The target was a PadR family transcriptional regulator from Alteromonadales, possibly a single domain of the full protein. Its site combined a helical face, part of a strand region and the nearby loops, one acidic and one rich in glycine and basic residues.

Target sequence: MANKKSYLGEFEHLVLLSVMHLGEDAYGVTVRRHLKNTIDRDVSIGALYSTVERLEKKGLITSKKGEAKAERGGKAKRYFKLTSDGITNLKYTKDKLELMWEKLPDFFSMGAC

The binder was a nanobody of 121 residues, with this starting sequence: DVQLVESGGGLVQAGGSLRLSCAASGFTSWDAGQYWGRQAPGKGREWVSDIYVITGLTYYASSVKGRFTISRDNAKNTLYLQMNNLKPEDTALYYCVKFIAIDDFTGIQVWGQGTQVTVSS

The two are predicted to dock like this:
């Protein structure tokens, strides 16, 4: 009852995974870089911004300002972190996708012929 | 006003090793990390390896995993690429790229001129 369970959209799923991988490095620039470099996903600023806003409204991500540093022009970055609900929904979506992947007929043998 | 200078390239026999360096100079408002890329003759650019600033997490292209190691010396503001067990297929112009965040979502890239690595069979 405390955890809301719902499917993540495809891009919401990728964003939560990226934030989880990046840990303390997770903010807008690094998430876009991570998705591009690791899975060749070009991510527009608008798409990421709107998705992060939606995830935060859903309570799946929180934001915090990090430390301001001279090498960053004195501006604090908005860092992302998964909430417990975010982790729960990530696992829920993963588990359901795994059910859909199970027992696929001859997928790779179609490619072999 | 950030500048990147790569060094350490050269001619090496297959199976050999090289260590590339990328020295950064100038001040930046928001350092978002660095990576190595390469471009072989007549081919497009290929991402090679990436390192993140706070966590130190590293990522590698499958073609170099287990043979190349990225590292950073923050005191010297220098990025390194240790390349072991080099193959003729690794022949390329190697360049470093530094990400500079303009805001939370927008970054720009600063490119080095590159250093040539040639691996003879």
């Amino acid at each position: 009852m405390a955890n809301k369970k719902s499917y993540l959209g495809e891009f919401e799923h990728l964003v939560l995974l990226s934030v989880m991988h990046l840990g303390e490095d997770a903010y807008g620039v690094t998430v876009r870089r991570h998705l591009k470099n690791t899975i060749d996903r070009d991510v527009s600023i608008g798409a990421l911004y709107s998705t992060v806003e939606r995830l935060e409204k859903k309570g799946l991500i929180t934001s915090k300002k990090g430390e301001a540093k001279a090498e960053r022009g004195g501006k604090a970055k908005r860092y992302f972190k998964l909430t417990s609900d975010g982790i729960t929904n990530l696992k829920y979506t993963k588990d359901k996708l795994e059910l859909m992947w199970e027992k696929l007929p001859d997928f790779f043998s179609m490619g072999a012929c | 006003d950030v500048q990147l200078v790569e060094s350490g390239g050269g001619l090496v026999q297959a199976g050999g090793s090289l260590r590339l360096s990328c020295a950064a100079s100038g001040f930046t408002s928001w350092d978002a990390g660095q990576y190595w890329g390469r471009q072989a003759p007549g081919k497009g650019r290929e991402w090679v390896s990436d390192i993140y600033v706070i966590t130190g997490l590293t990522y590698y292209a499958s073609s170099v995993k287990g043979r190349f190691t990225i590292s950073r010396d923050n005191a010297k503001n220098t990025l390194y690429l240790q390349m072991n067990n080099l193959k003729p297929e690794d022949t390329a112009l190697y360049y470093c790229v530094k990400f500079i965040a303009i805001d939370d979502f927008t970054g720009i890239q600063v490119w080095g001129q590159g250093t040539q690595v040639t691996v003879s069979s």

Residues are numbered sequentially along each chain, not by an antibody scheme. All structures and effects on binding were a prediction model's best guesses, and none was measured.

In the starting complex, CDR2 lay across the target's Asp25, Arg33 and Asn37, CDR3 reached Val29 and Ile45, and CDR1 met Arg33, Arg72 and Lys77. Each design was made from, and compared with, the best one up to that point, called the parent.

The Y52N variant looked like a far worse binder than the parent in the prediction. Tyr52 in CDR2 had rested against the target's Leu22, Asp25, Thr30, Arg33 and His34, and hydrogen-bonded to the His34 backbone. With asparagine, the binder could not be placed reliably. The small amide presumably could not fill the space of the ring.

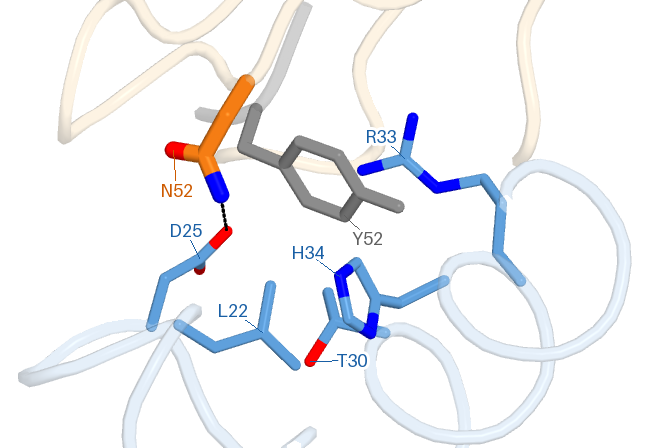
Y52N is shown with the old side chain in gray, the new one in orange, and the target's Leu22, Asp25, Thr30, Arg33 and His34 in blue. The close-ups each come from a single predicted structure, whose polar contacts are dashed; the description keeps to bonds found in a majority of the models.

Per the model, Y52D probably lowered affinity for the target sharply. Again no dependable complex emerged. Aspartate gave up the same aromatic surface and may also have been repelled by the target's Asp25. Since neutral asparagine fared badly too, loss of the ring was the likelier common cause.

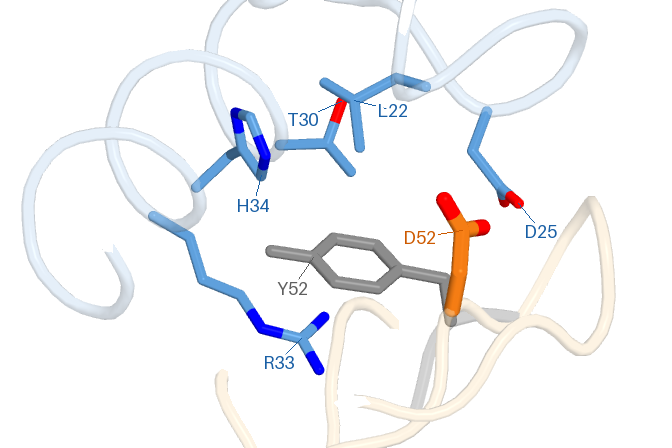
Y52D is laid onto the parent's pose among the target's Leu22, Asp25, Thr30, Arg33 and His34.

The binder with F105E was a weaker predicted hit than the parent. Phe105 in CDR3 had nestled among the target's Gly28, Ile45, Leu48, Tyr49 and Phe80, with its backbone hydrogen-bonded to Arg32. The variant's position on the target was uncertain, plausibly because a carboxylate is costly to bury in such a hydrophobic patch.

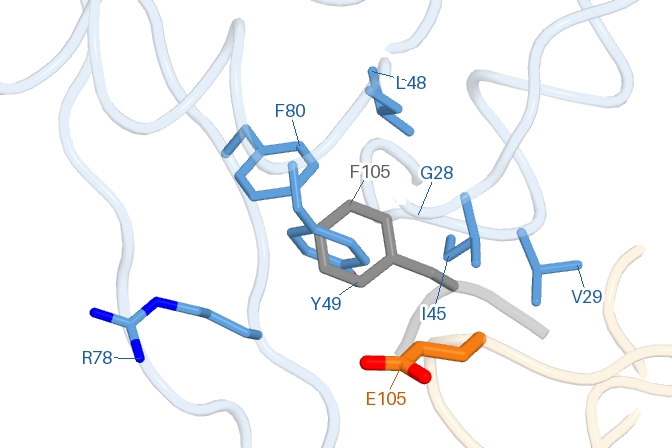
F105E is shown with the target's Gly28, Val29, Ile45, Leu48, Tyr49, Arg78 and Phe80.

As modelled, the G107V variant looked like a worse binder than the parent. Gly107 in CDR3 had only grazed the target's Val29, and valine left no trustworthy pose to inspect. A branched side chain may have crowded the loop or disfavored a backbone shape open to glycine.

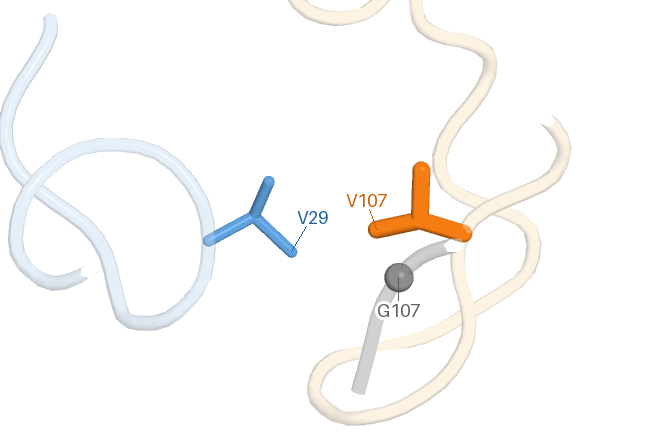
G107V is shown beside the target's Val29.

According to the model, G33A probably did not alter affinity. This CDR1 position only brushed the target's Arg33, before and after. Backbone hydrogen bonds from the binder's Ala32, Gln34 and Ile51 to that arginine disappeared, while its Tyr35, Leu57 and Phe99 gained contact with the target's Arg33, Leu22 and Val29, respectively. The changes may have offset each other, and the edit was not kept.

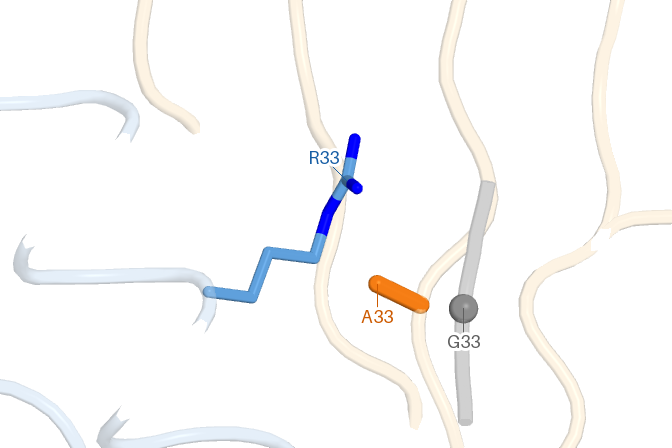
G33A is shown beside the target's Arg33.

The binder with A32T was predicted to be a hit comparable to the parent. Ala32 in CDR1 had hydrogen-bonded to the target's Arg33 through its backbone, whereas threonine made no lasting contact. The binder's Gln34 and Ile51 lost their backbone bonds to that arginine too, and its Trp30 left the target's Lys77. These contacts seemed dispensable, and the parent stayed unchanged.

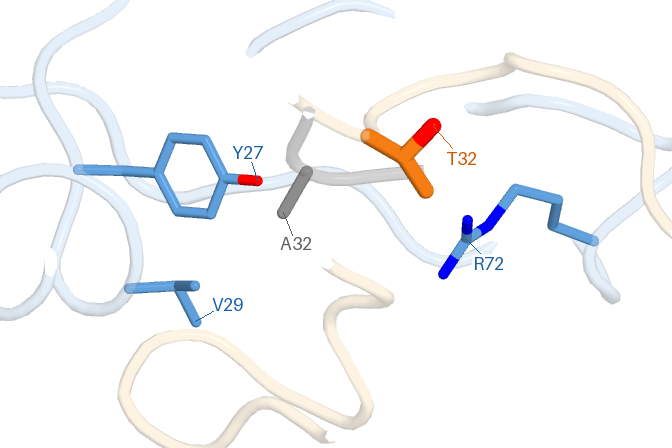
A32T is shown with the target's Tyr27, Val29 and Arg72.

The V53P variant looked like a better binder in the prediction and became the parent. Val53 in CDR2 had made a backbone hydrogen bond to the target's Asp25. Proline, which has no amide hydrogen to donate, leaned against that aspartate instead, and the binder's Leu57 gained contact with the target's Leu22. The ring may have steadied CDR2 in a shape suited to the site.

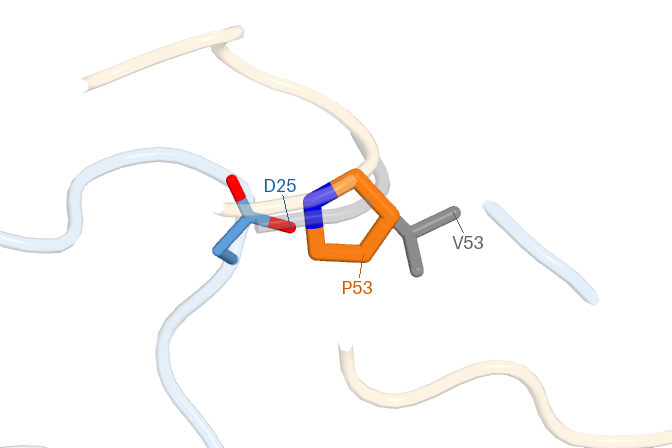
V53P is shown beside the target's Asp25.

Per the model, F99E probably boosted affinity, and it was carried forward with V53P. Phe99 in CDR3 had lain against the target's Arg33. Glutamate formed a salt bridge with that arginine and also touched Val29. The binder's Tyr35 joined in against the arginine, although Gln34 and Ile51 lost their backbone bonds to it and Tyr52 no longer rested on the target's His34. Charge pairing apparently outweighed those losses.

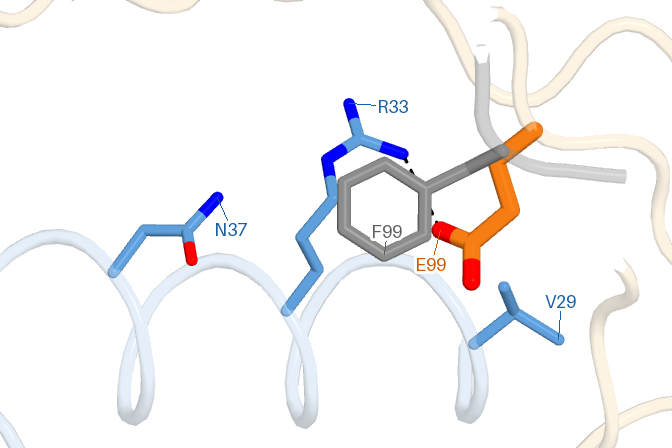
F99E is shown with the target's Val29, Arg33 and Asn37.

The binder with G33D was computed to be a hit on a par with the parent. Where glycine had scarcely reached the target, aspartate formed a salt bridge to its Arg33 and a hydrogen bond to its Tyr27. The binder's Asp104 also gained salt bridges to the target's Lys65 and Arg78. However, hydrogen bonds from the binder's Ala32 and Asp50 to the target's Arg33 and Asn37 were among the losses. The cost of stripping water from another carboxylate may have absorbed any remaining gain, and the edit was not retained.

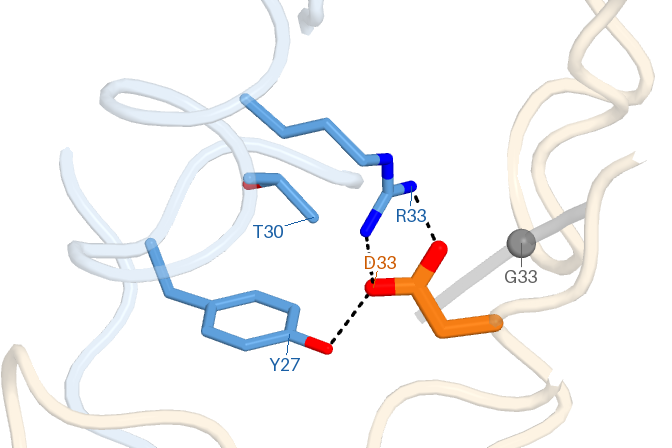
G33D is shown with the target's Tyr27, Thr30 and Arg33.

In the model, the D50E variant looked like a far worse binder than the parent. Asp50 in CDR2 had combined a salt bridge to the target's Arg33 with a hydrogen bond to Asn37. Glutamate kept the bridge and pressed against the arginine but lost the hydrogen bond, and the binder's Tyr52 lost its hold on the arginine. With the charge unchanged, the extra methylene presumably upset a close fit.

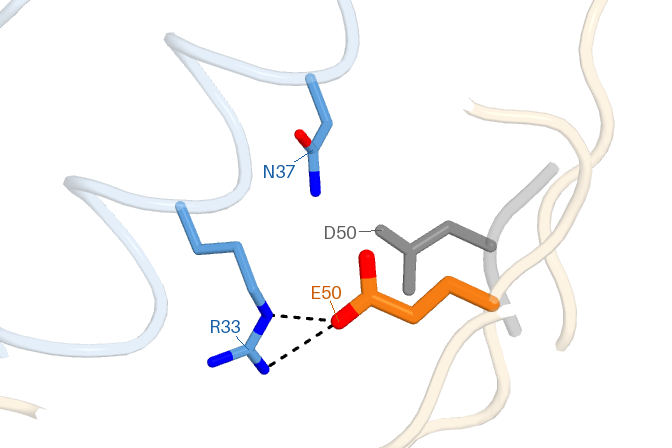
D50E is shown with the target's Arg33 and Asn37.

By the model's estimate, G107I probably lowered affinity greatly. Isoleucine made the firm contact with the target's Val29 that glycine had lacked, but the binder's Glu99 lost its own contact there, and its Tyr35 and Trp30 came away from the target's Arg33 and Lys77. New contacts with the target's Gly23 and Lys75 suggested that the bulk had shifted the interface.

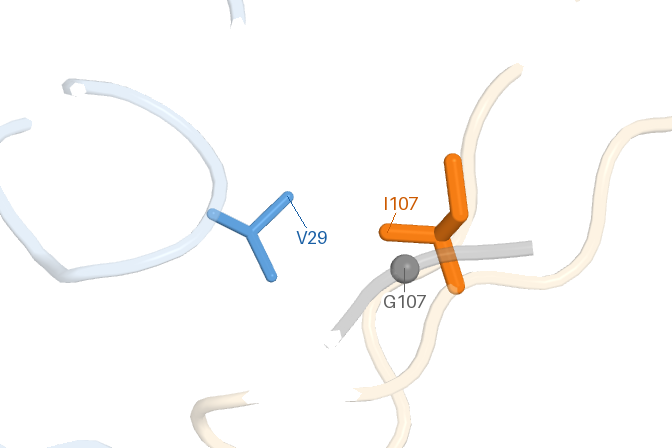
G107I is shown beside the target's Val29.

The binder with G107Y was a much weaker predicted hit than the parent. Tyrosine also settled on the target's Val29, this time at the expense of the binder's Ala101, which gained contact with the target's Lys77. Asp104 in CDR3 lost its main-chain hydrogen bond with the target's Gly28. Like valine and isoleucine, tyrosine seemed to be more than this part of the loop could accommodate.

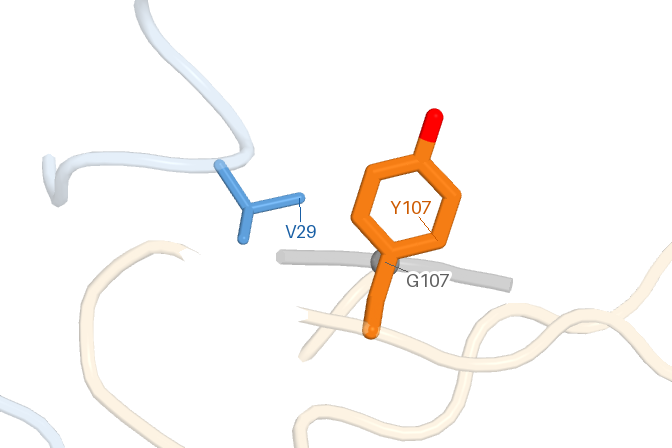
G107Y is shown beside the target's Val29.

The W30D variant looked like a better binder as modelled, and the edit joined V53P+F99E in the parent. Trp30 in CDR1 had lain along the target's Lys75, Ala76 and Lys77. Aspartate sat against Gly74 and Lys77 in that loop, hydrogen-bonded to the Lys75 backbone and formed a salt bridge with Lys77. The binder's Phe27 also reached the target's Arg72, and its Asp104 paired with the target's Lys65. A small acid likely suited this basic loop better than an indole did.

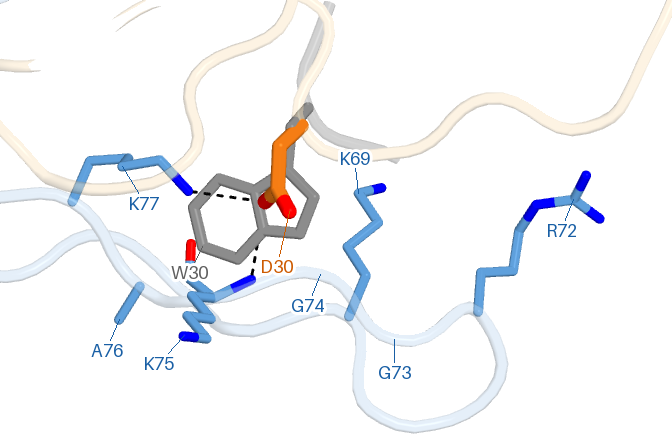
W30D is shown with the target's Lys69 and the loop from Arg72 to Lys77.

Per the model, Y35S probably left affinity unchanged. Tyr35 in CDR1 had rested on the target's Arg33, which serine hardly reached. The binder's Tyr59 gained contact with the target's His34, while its Phe27 left the target's Arg72. The ring at position 35 seemed to contribute little overall, and the parent kept its tyrosine.

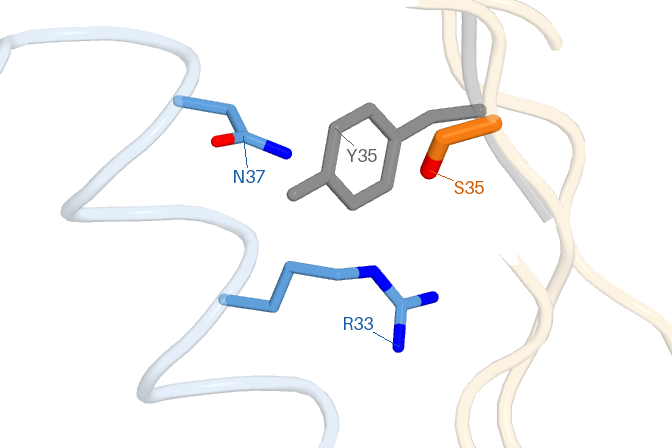
Y35S is shown with the target's Arg33 and Asn37.

The binder with D50I was predicted to be a weaker hit than the parent. Isoleucine still touched the target's Arg33 but could form neither the salt bridge to it nor the hydrogen bond to Asn37. The binder's Ala32 and Tyr35 also let go of the arginine, and new contacts with the target's Leu22, Val29 and His34 apparently did not compensate. Why isoleucine cost less than glutamate had, on an earlier parent, was not evident from the contacts.

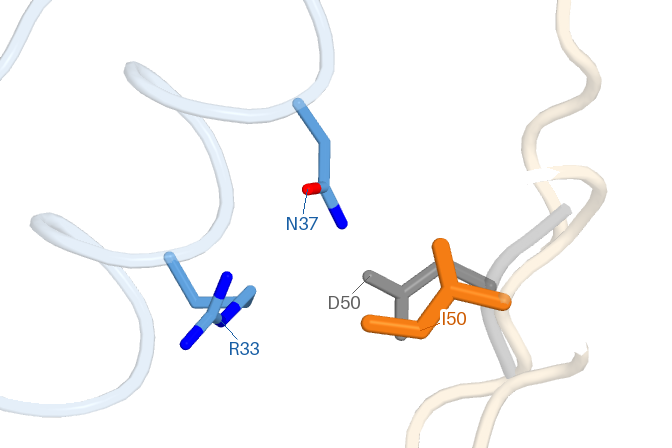
D50I is shown with the target's Arg33 and Asn37.

The Q34M variant looked like neither a better nor a worse binder than the parent in the prediction. Both glutamine and methionine at this CDR1 position only skimmed the target's Arg33, and no other contact changed. The side chain probably had little part in the interface, and the edit was not carried forward.

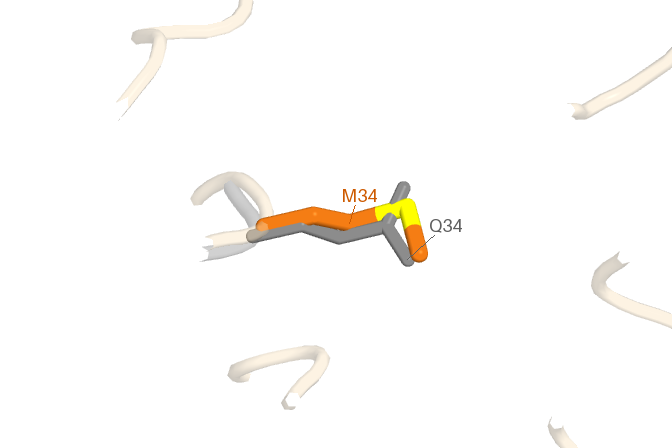
Q34M is shown with no target residue close enough to be drawn.

The best design overall was W30D+V53P+F99E. It was predicted to bind far better than the starting design, and its interface was modelled with confidence.

Final sequence: DVQLVESGGGLVQAGGSLRLSCAASGFTSDDAGQYWGRQAPGKGREWVSDIYPITGLTYYASSVKGRFTISRDNAKNTLYLQMNNLKPEDTALYYCVKEIAIDDFTGIQVWGQGTQVTVSS

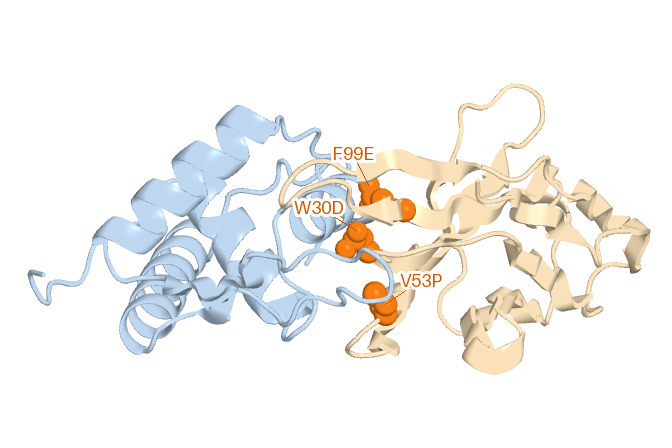
The whole final complex is shown with the target in pale blue, the binder in pale orange, and the side chains of W30D+V53P+F99E as orange spheres.

The predictions favored a binder that met this target's basic residues with well-placed acids. Asp50 and Glu99 paired with the target's Arg33, and Asp30 with its Lys77. Length appeared to matter at binder position 50, where aspartate alone among the residues tried also bonded to the target's Asn37. Aromatic rings were favored at the binder's Tyr52, against the helical face, and Phe105, in the patch formed by the target's Ile45, Leu48 and Tyr49. Proline at 53 and glycine at 107 were preferred, possibly for loop shape and fit. The binder's Ile54 and Thr55 held the target's Asp25, and its Asp104 bonded to the target's backbone at Gly28, Val29 and Arg78, though no edit tested them.

The predictions argued against small polar residues at binder position 52, an acid at 105, bulk at 107, and a longer acid or hydrophobic residue at 50. The edits tried at positions 32 to 35 made little difference, even one that added a salt bridge. What the predictions favored was charge pairing at 30, 50 and 99, with the aromatic anchors at 52 and 105 left intact.